Designing a minibinder against a pyrimidine/purine nucleoside phosphorylase

The site on this pyrimidine/purine nucleoside phosphorylase from Nitrosomonadales posed a problem of mixed chemistry. Its strands and loops set aromatic rings among charged and polar groups, so a binder had to cover greasy surface without stranding hydrogen-bonding partners. All structures and outcomes here were computed rather than measured, with binding judged from models of the complex.

Target sequence: MSQFDNVSVVKKANVFFDGKCVSHSVLFPDGTRKTVGVIMPGSQLTFNIDAPELMEITSGTCQVKIAGDTAAKTYTAGMQFNVAANSSFEIHAQDAVNYVCSFG

Starting minibinder, 79 residues: RPPLSREDLRELISYLRRYRERGENGRPDLWQAFAGVARRRGKSLREVAREVAAELSPEDRRVMREALREARALKALSP

This is the structural model for those sequences.
């Protein structure tokens, strides 16, 4: 089990798609921010991305199709994907999918 | 590029009303809706906001512009 140490957690959740995706922002001492979140089982969501980001799957199974790719790919714990600025990705969560999102 | 369809406008205005009702809880979905329409229609977020603004009262224009600006600035609205 991995964890973040010595961080601030923003109490107000980020809620997407009527609760199908929920995350909290985590603030590190060096001033960087990440989010830690969950996508509910069975969700099929599209996220439009402003700044580039790295999505790390920490639990569960999902299929992800990044804009411009020809096919979706399956992700499980320990796998990650990058999404370019001004792009999008679709994600289908087979079960409760946990993730960490980093920006930048 | 053609102007936004009536359906696109209704969708975005509906999300703005949800934002007004829910406050910051509605801000992520407002941004996602505007960004999604912008991508589908090959327009910038600014262009979409301008077309929606033409359908809004001055008060609702201010609310929309502030919400979209804050969503970008906070970066907390990506998953």
């Amino acid at each position: 089990m991995s964890q973040f140490d010595n961080v601030s957690v923003v109490k107000k959740a980020n809620v997407f798609f009527d609760g199908k995706c929920v995350s909290h922002s985590v603030l590190f001492p060096d001033g960087t921010r990440k989010t830690v979140g969950v996508i509910m089982p069975g969700s099929q969501l599209t996220f439009n991305i402003d700044a580039p980001e790295l999505m790390e799957i920490t639990s569960g199974t999902c299929q992800v199709k990044i804009a411009g790719d020809t096919a979706a790919k399956t992700y499980t714990a320990g796998m990650q994907f990058n999404v370019a600025a001004n792009s999008s990705f679709e994600i289908h969560a087979q079960d409760a999918v946990n993730y960490v999102c980093s920006f930048g | 590029r053609p102007p936004l369809s009536r359906e696109d406008l209704r969708e975005l205005i509906s999300y703005l009303r949800r934002y007004r009702e829910r406050g910051e809880n509605g801000r992520p979905d407002l941004w996602q809706a505007f960004a999604g329409v912008a991508r589908r229609r090959g327009k910038s977020l600014r262009e979409v906001a301008r077309e929606v603004a033409a359908e809004l009262s001055p008060e609702d224009r201010r609310v929309m512009r502030e919400a979209l600006r804050e969503a970008r600035a906070l970066k907390a609205l990506s998953p």

Each mutant was compared with the parent, meaning the best design at that point.

The first mutation was Asn25 to Asp, in binder helix 2, where the amide had hydrogen-bonded to target Lys12. With this change, predicted recognition of the target continued essentially unaltered, and the parent stayed. Aspartate formed a salt bridge with the same lysine, perhaps gaining no more than it paid to shed water.

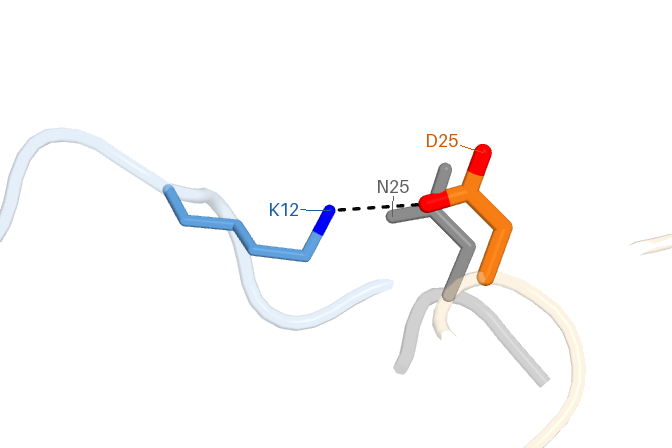
Asn25 to Asp beside target Lys12, with the old side chain gray, the new one orange and the target residue blue. Throughout, dashed lines are the polar contacts of just the one model drawn; some don't hold up in repeat predictions, and the text doesn't count them.

Lys75, in the binder's C-terminal loop, hydrogen-bonded through its backbone to target Arg33. Following Lys75 to Gly, the binder was predicted to bind more tightly, and it became the parent. Glycine only grazed Arg33, so contacts did not explain the gain. Removing a positive charge near arginine, or freeing the backbone, may have helped.

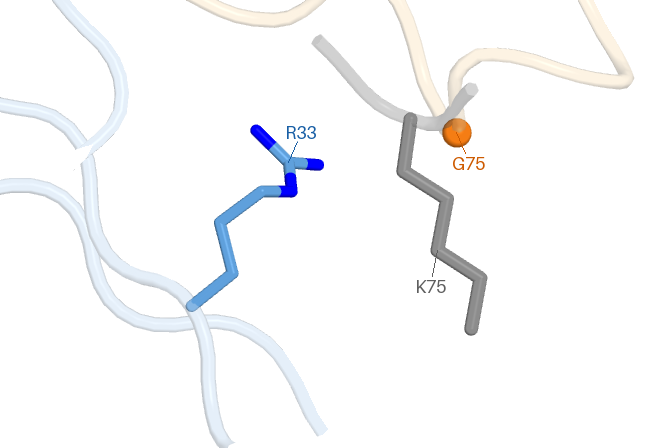
Lys75 to Gly, with target Arg33.

Leu16 to Phe altered a position in binder helix 1 that had no lasting contact with the target. The mutant was expected to bind about as avidly as the parent and was not kept. The ring also stayed clear of the target, and a regained backbone hydrogen bond from binder Gly75 to target Arg33 brought no evident benefit.

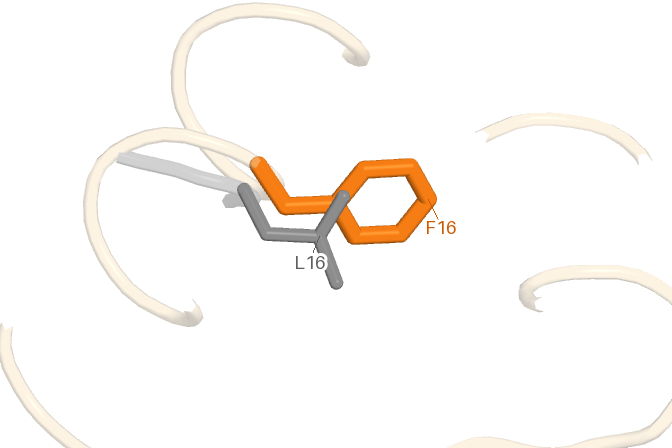
Leu16 to Phe, with no target residue near enough to draw.

Gln32, in binder helix 2, lay against target Phe47 and Asn48 and hydrogen-bonded to both the side chain and backbone of Asn48. The thing to know about Gln32 to Ser was that it greatly weakened the modelled interaction. The mutant could not be placed reliably on the target. Serine was probably too short to replace glutamine, which stayed.

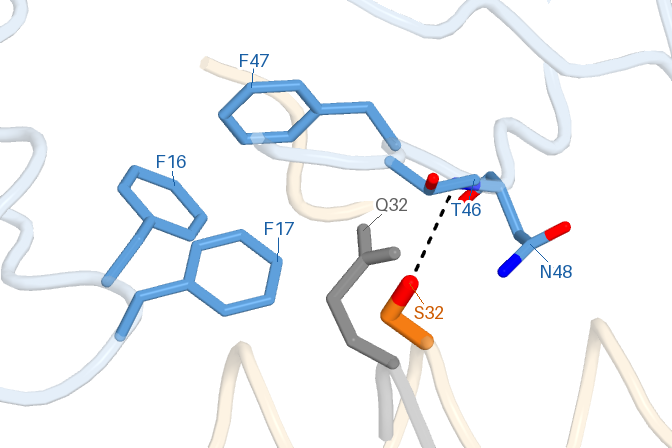
Gln32 to Ser, with target Phe16, Phe47 and Asn48.

Leu77 to Asn changed a residue in the binder's terminal loop that had no consistent partner on the target. Once it was made, predicted recognition improved, and the mutation was carried forward. The amide hydrogen-bonded to target Asp50, plausibly putting an idle position to use. Binder Gln32 also gained packing against target Phe16, while binder Pro79 traded target Met55 for Glu53 and binder Ser78 lost its bond to that glutamate.

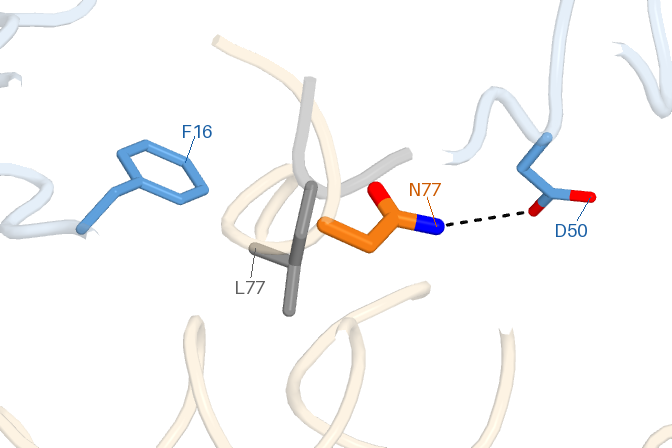
Leu77 to Asn, with target Phe16 and Asp50.

The binder's terminal Pro79 rested against target Phe47, Glu53 and Tyr99, its backbone hydrogen-bonding to target Ser23, Thr35 and Tyr99. After Pro79 to Asn, computed binding was looser, so proline remained. The backbone bonds survived, but only Phe47 still offered packing, suggesting that a polar amide suited this largely aromatic pocket less well than the ring.

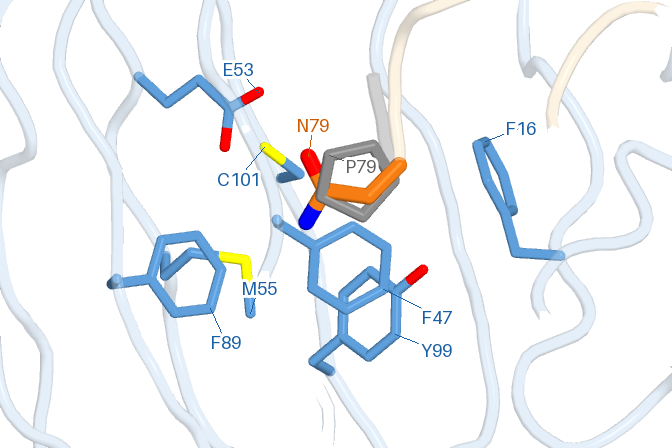
Pro79 to Asn, with target Phe47, Glu53 and Tyr99.

Gln32 to Thr replaced the helix 2 residue that now touched target Phe16 and Phe47 while hydrogen-bonding to target Asn48. This mutant was predicted to bind far less avidly than the parent and was dropped. No trustworthy arrangement of the complex emerged. Like serine, threonine presumably lacked the reach and the paired donor and acceptor of glutamine's amide.

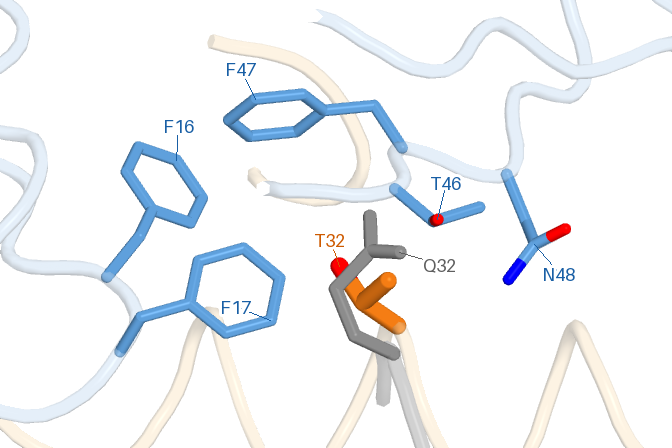
Gln32 to Thr, with target Phe16, Phe47 and Asn48.

Arg22, in binder helix 1, formed a salt bridge with target Asp18. The main point about Arg22 to Tyr was that it sharply weakened the predicted interaction, leaving the parent in place. Tyrosine found no stable partner, and binder Asp29 lost a hydrogen bond to the backbone of target Asp18. The bulky ring may have disturbed the fit against this target loop.

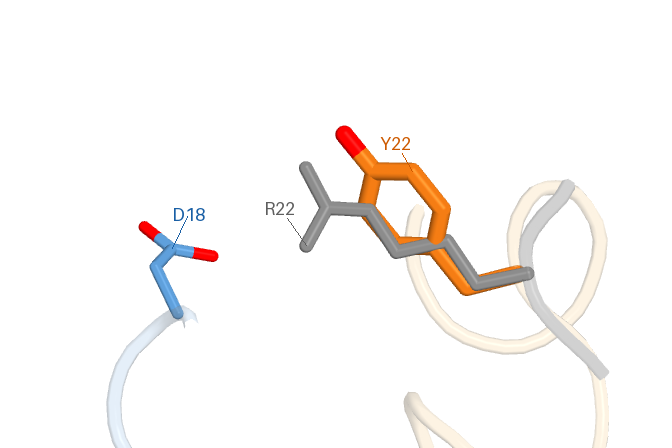
Arg22 to Tyr, with target Asp18.

Pro28, in binder helix 2, sat against target Val15 and Phe16. When Pro28 to Ser was made, modelled recognition improved, giving a new parent. Serine kept only the Phe16 contact. Target Lys12 exchanged its hydrogen bond with binder Asn25 for a salt bridge with binder Glu24, and the binder's Gly75 backbone bonded to target Arg33. Relieving proline's constraint may have let the helix settle better.

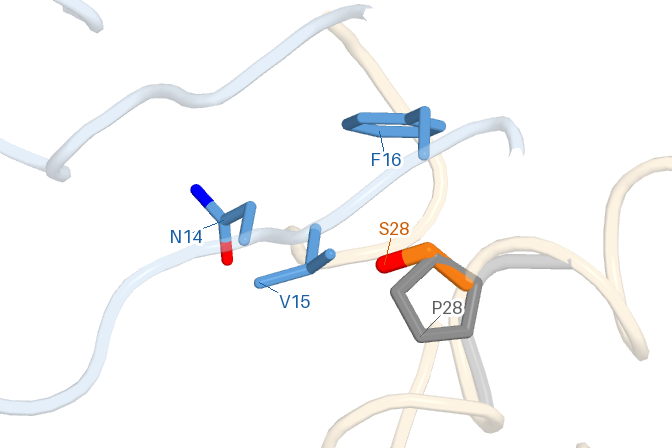
Pro28 to Ser, with target Asn14, Val15 and Phe16.

Arg72, in binder helix 4, made a salt bridge with target Asp50. Following Arg72 to Glu, the binder was expected to hold the target less tightly, and arginine was retained. Glutamate put like charges together, and binder Gly75 and Asn77 lost their respective bonds to target Arg33 and Asp50. Arginine had probably helped to position the terminal loop.

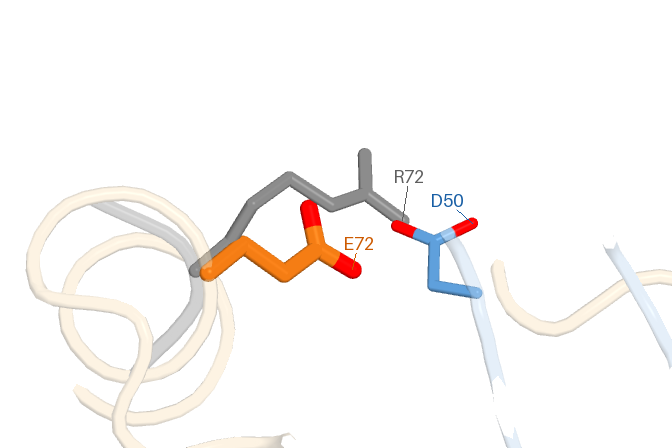
Arg72 to Glu, with target Asp50.

Arg22 to Asn revisited the helix 1 arginine paired with target Asp18. The mutant was predicted to bind much as the parent did and was not adopted. Asparagine made no persistent contact, target Lys12 switched from binder Glu24 back to Asn25, and binder Gly75 lost its backbone bond. The Asp18 salt bridge thus looked dispensable, so its loss alone was unlikely to explain the tyrosine result, although the parents differed.

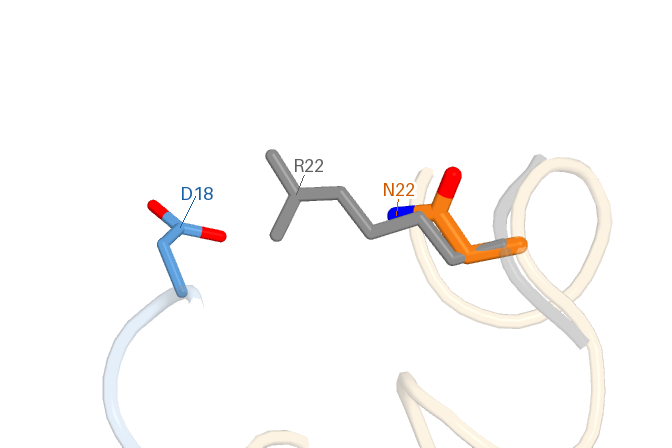
Arg22 to Asn, with target Asp18.

Ala76, in the binder's terminal loop, lightly brushed target Asn14 and Phe16. What mattered about Ala76 to Leu was that it severely weakened the computed interaction, so alanine stayed. Leucine pressed against Asn14, and although binder Ser28 and Arg39 gained contacts, binder Gln32 lost its packing with target Phe16, as did binder Pro79 with target Glu53. The extra bulk may have shifted both out of position.

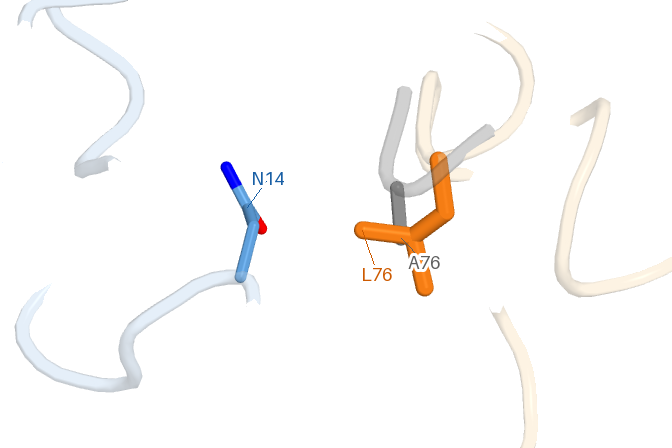
Ala76 to Leu, with target Asn14.

Asn77 to Ser altered the binder loop residue hydrogen-bonded to target Asp50. With serine there, predicted recognition deteriorated greatly, and the parent stood. Serine only skimmed target Phe16 and Asn48, and binder Gly75 lost its bond to target Arg33. Asparagine apparently combined the polarity that leucine lacked with the reach that serine lacked.

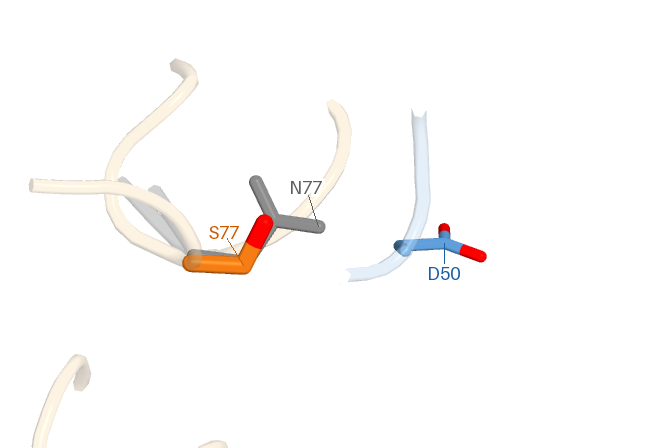
Asn77 to Ser, with target Asp50.

Arg39, in binder helix 2, hydrogen-bonded to target Asn48 and Ser88 and leaned on the latter. After Arg39 to Leu, modelled binding was about as tight as before, and the parent was kept. Leucine lay against target Asn48 and Asn86, while binder Ala35 lost touch with Asn48. The new packing may have offset the lost contacts.

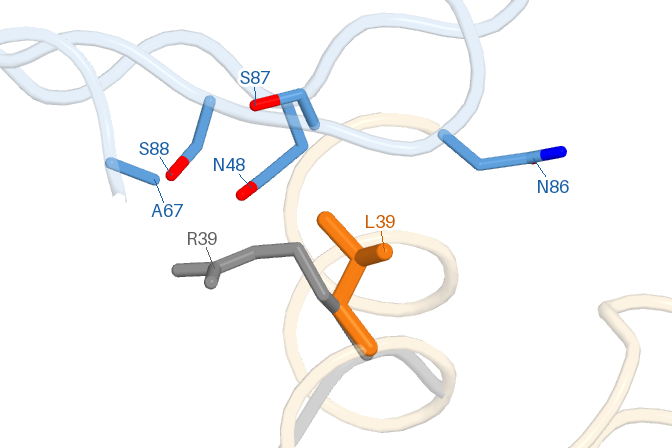
Arg39 to Leu, with target Asn48, Asn86 and Ser88.

Pro79 to Val replaced the binder's terminal ring, now nestled among target Phe47, Glu53, Phe89 and Tyr99. The mutant was expected to bind far less avidly than the parent and was set aside. Valine kept the aromatic contacts and touched target Met55, but its backbone bonded to target Glu53 instead of Thr35, and binder Gly75 lost its bond to target Arg33. Since polar and greasy replacements both fell short, proline's shape probably mattered.

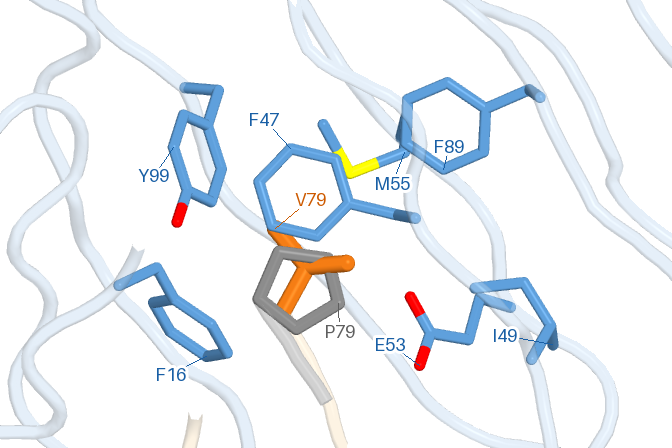
Pro79 to Val, with target Phe47, Glu53, Met55, Phe89 and Tyr99.

Arg72 to Asn put a neutral amide in place of the helix 4 arginine that bridged to target Asp50. The thing to note was that it greatly weakened the predicted interaction, and it was not kept. Asparagine scarcely reached Asp50, and binder Asn77 again lost its bond there, suggesting that arginine supported that pairing. The contacts did not explain why a neutral residue cost more than glutamate.

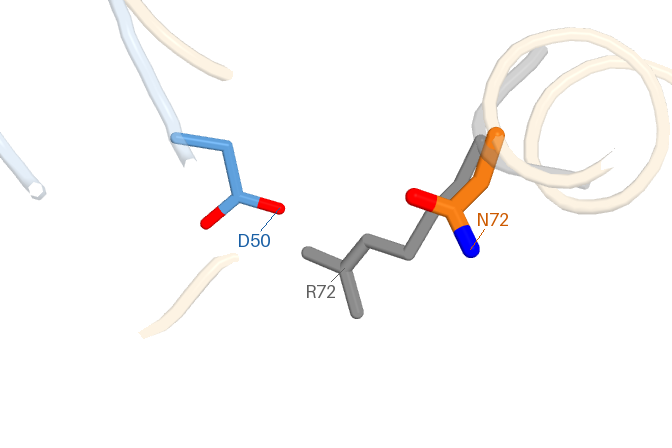
Arg72 to Asn, with target Asp50.

The best design combined Pro28 to Ser, Lys75 to Gly and Leu77 to Asn. It was predicted to bind far better than the starting design, with a confidently modelled interface.

Final sequence: RPPLSREDLRELISYLRRYRERGENGRSDLWQAFAGVARRRGKSLREVAREVAAELSPEDRRVMREALREARALGANSP

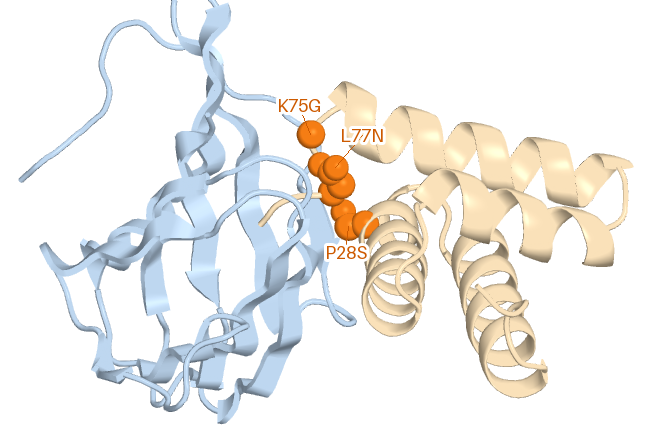
The final complex, with the target pale blue, the binder pale orange and side chains that differ from the start as orange spheres.

The predictions favored a binder held at three places. Binder Gln32 supplied a long amide to target Asn48 beside Phe16 and Phe47. Binder Arg72 and Asn77 offered a long cation and a hydrogen-bond donor to target Asp50. Binder Pro79 fitted a compact, rigid ring among target Phe47, Phe89 and Tyr99. Elsewhere on the binder, the models preferred serine to proline at 28, glycine to lysine at 75 and a small alanine at 76, and they tolerated Phe16, Asn22, Asp25 and Leu39 without gain. They argued against short side chains at 32 or 77, losing the arginine at 72, replacing the terminal proline, adding bulk at 76 and placing tyrosine at 22.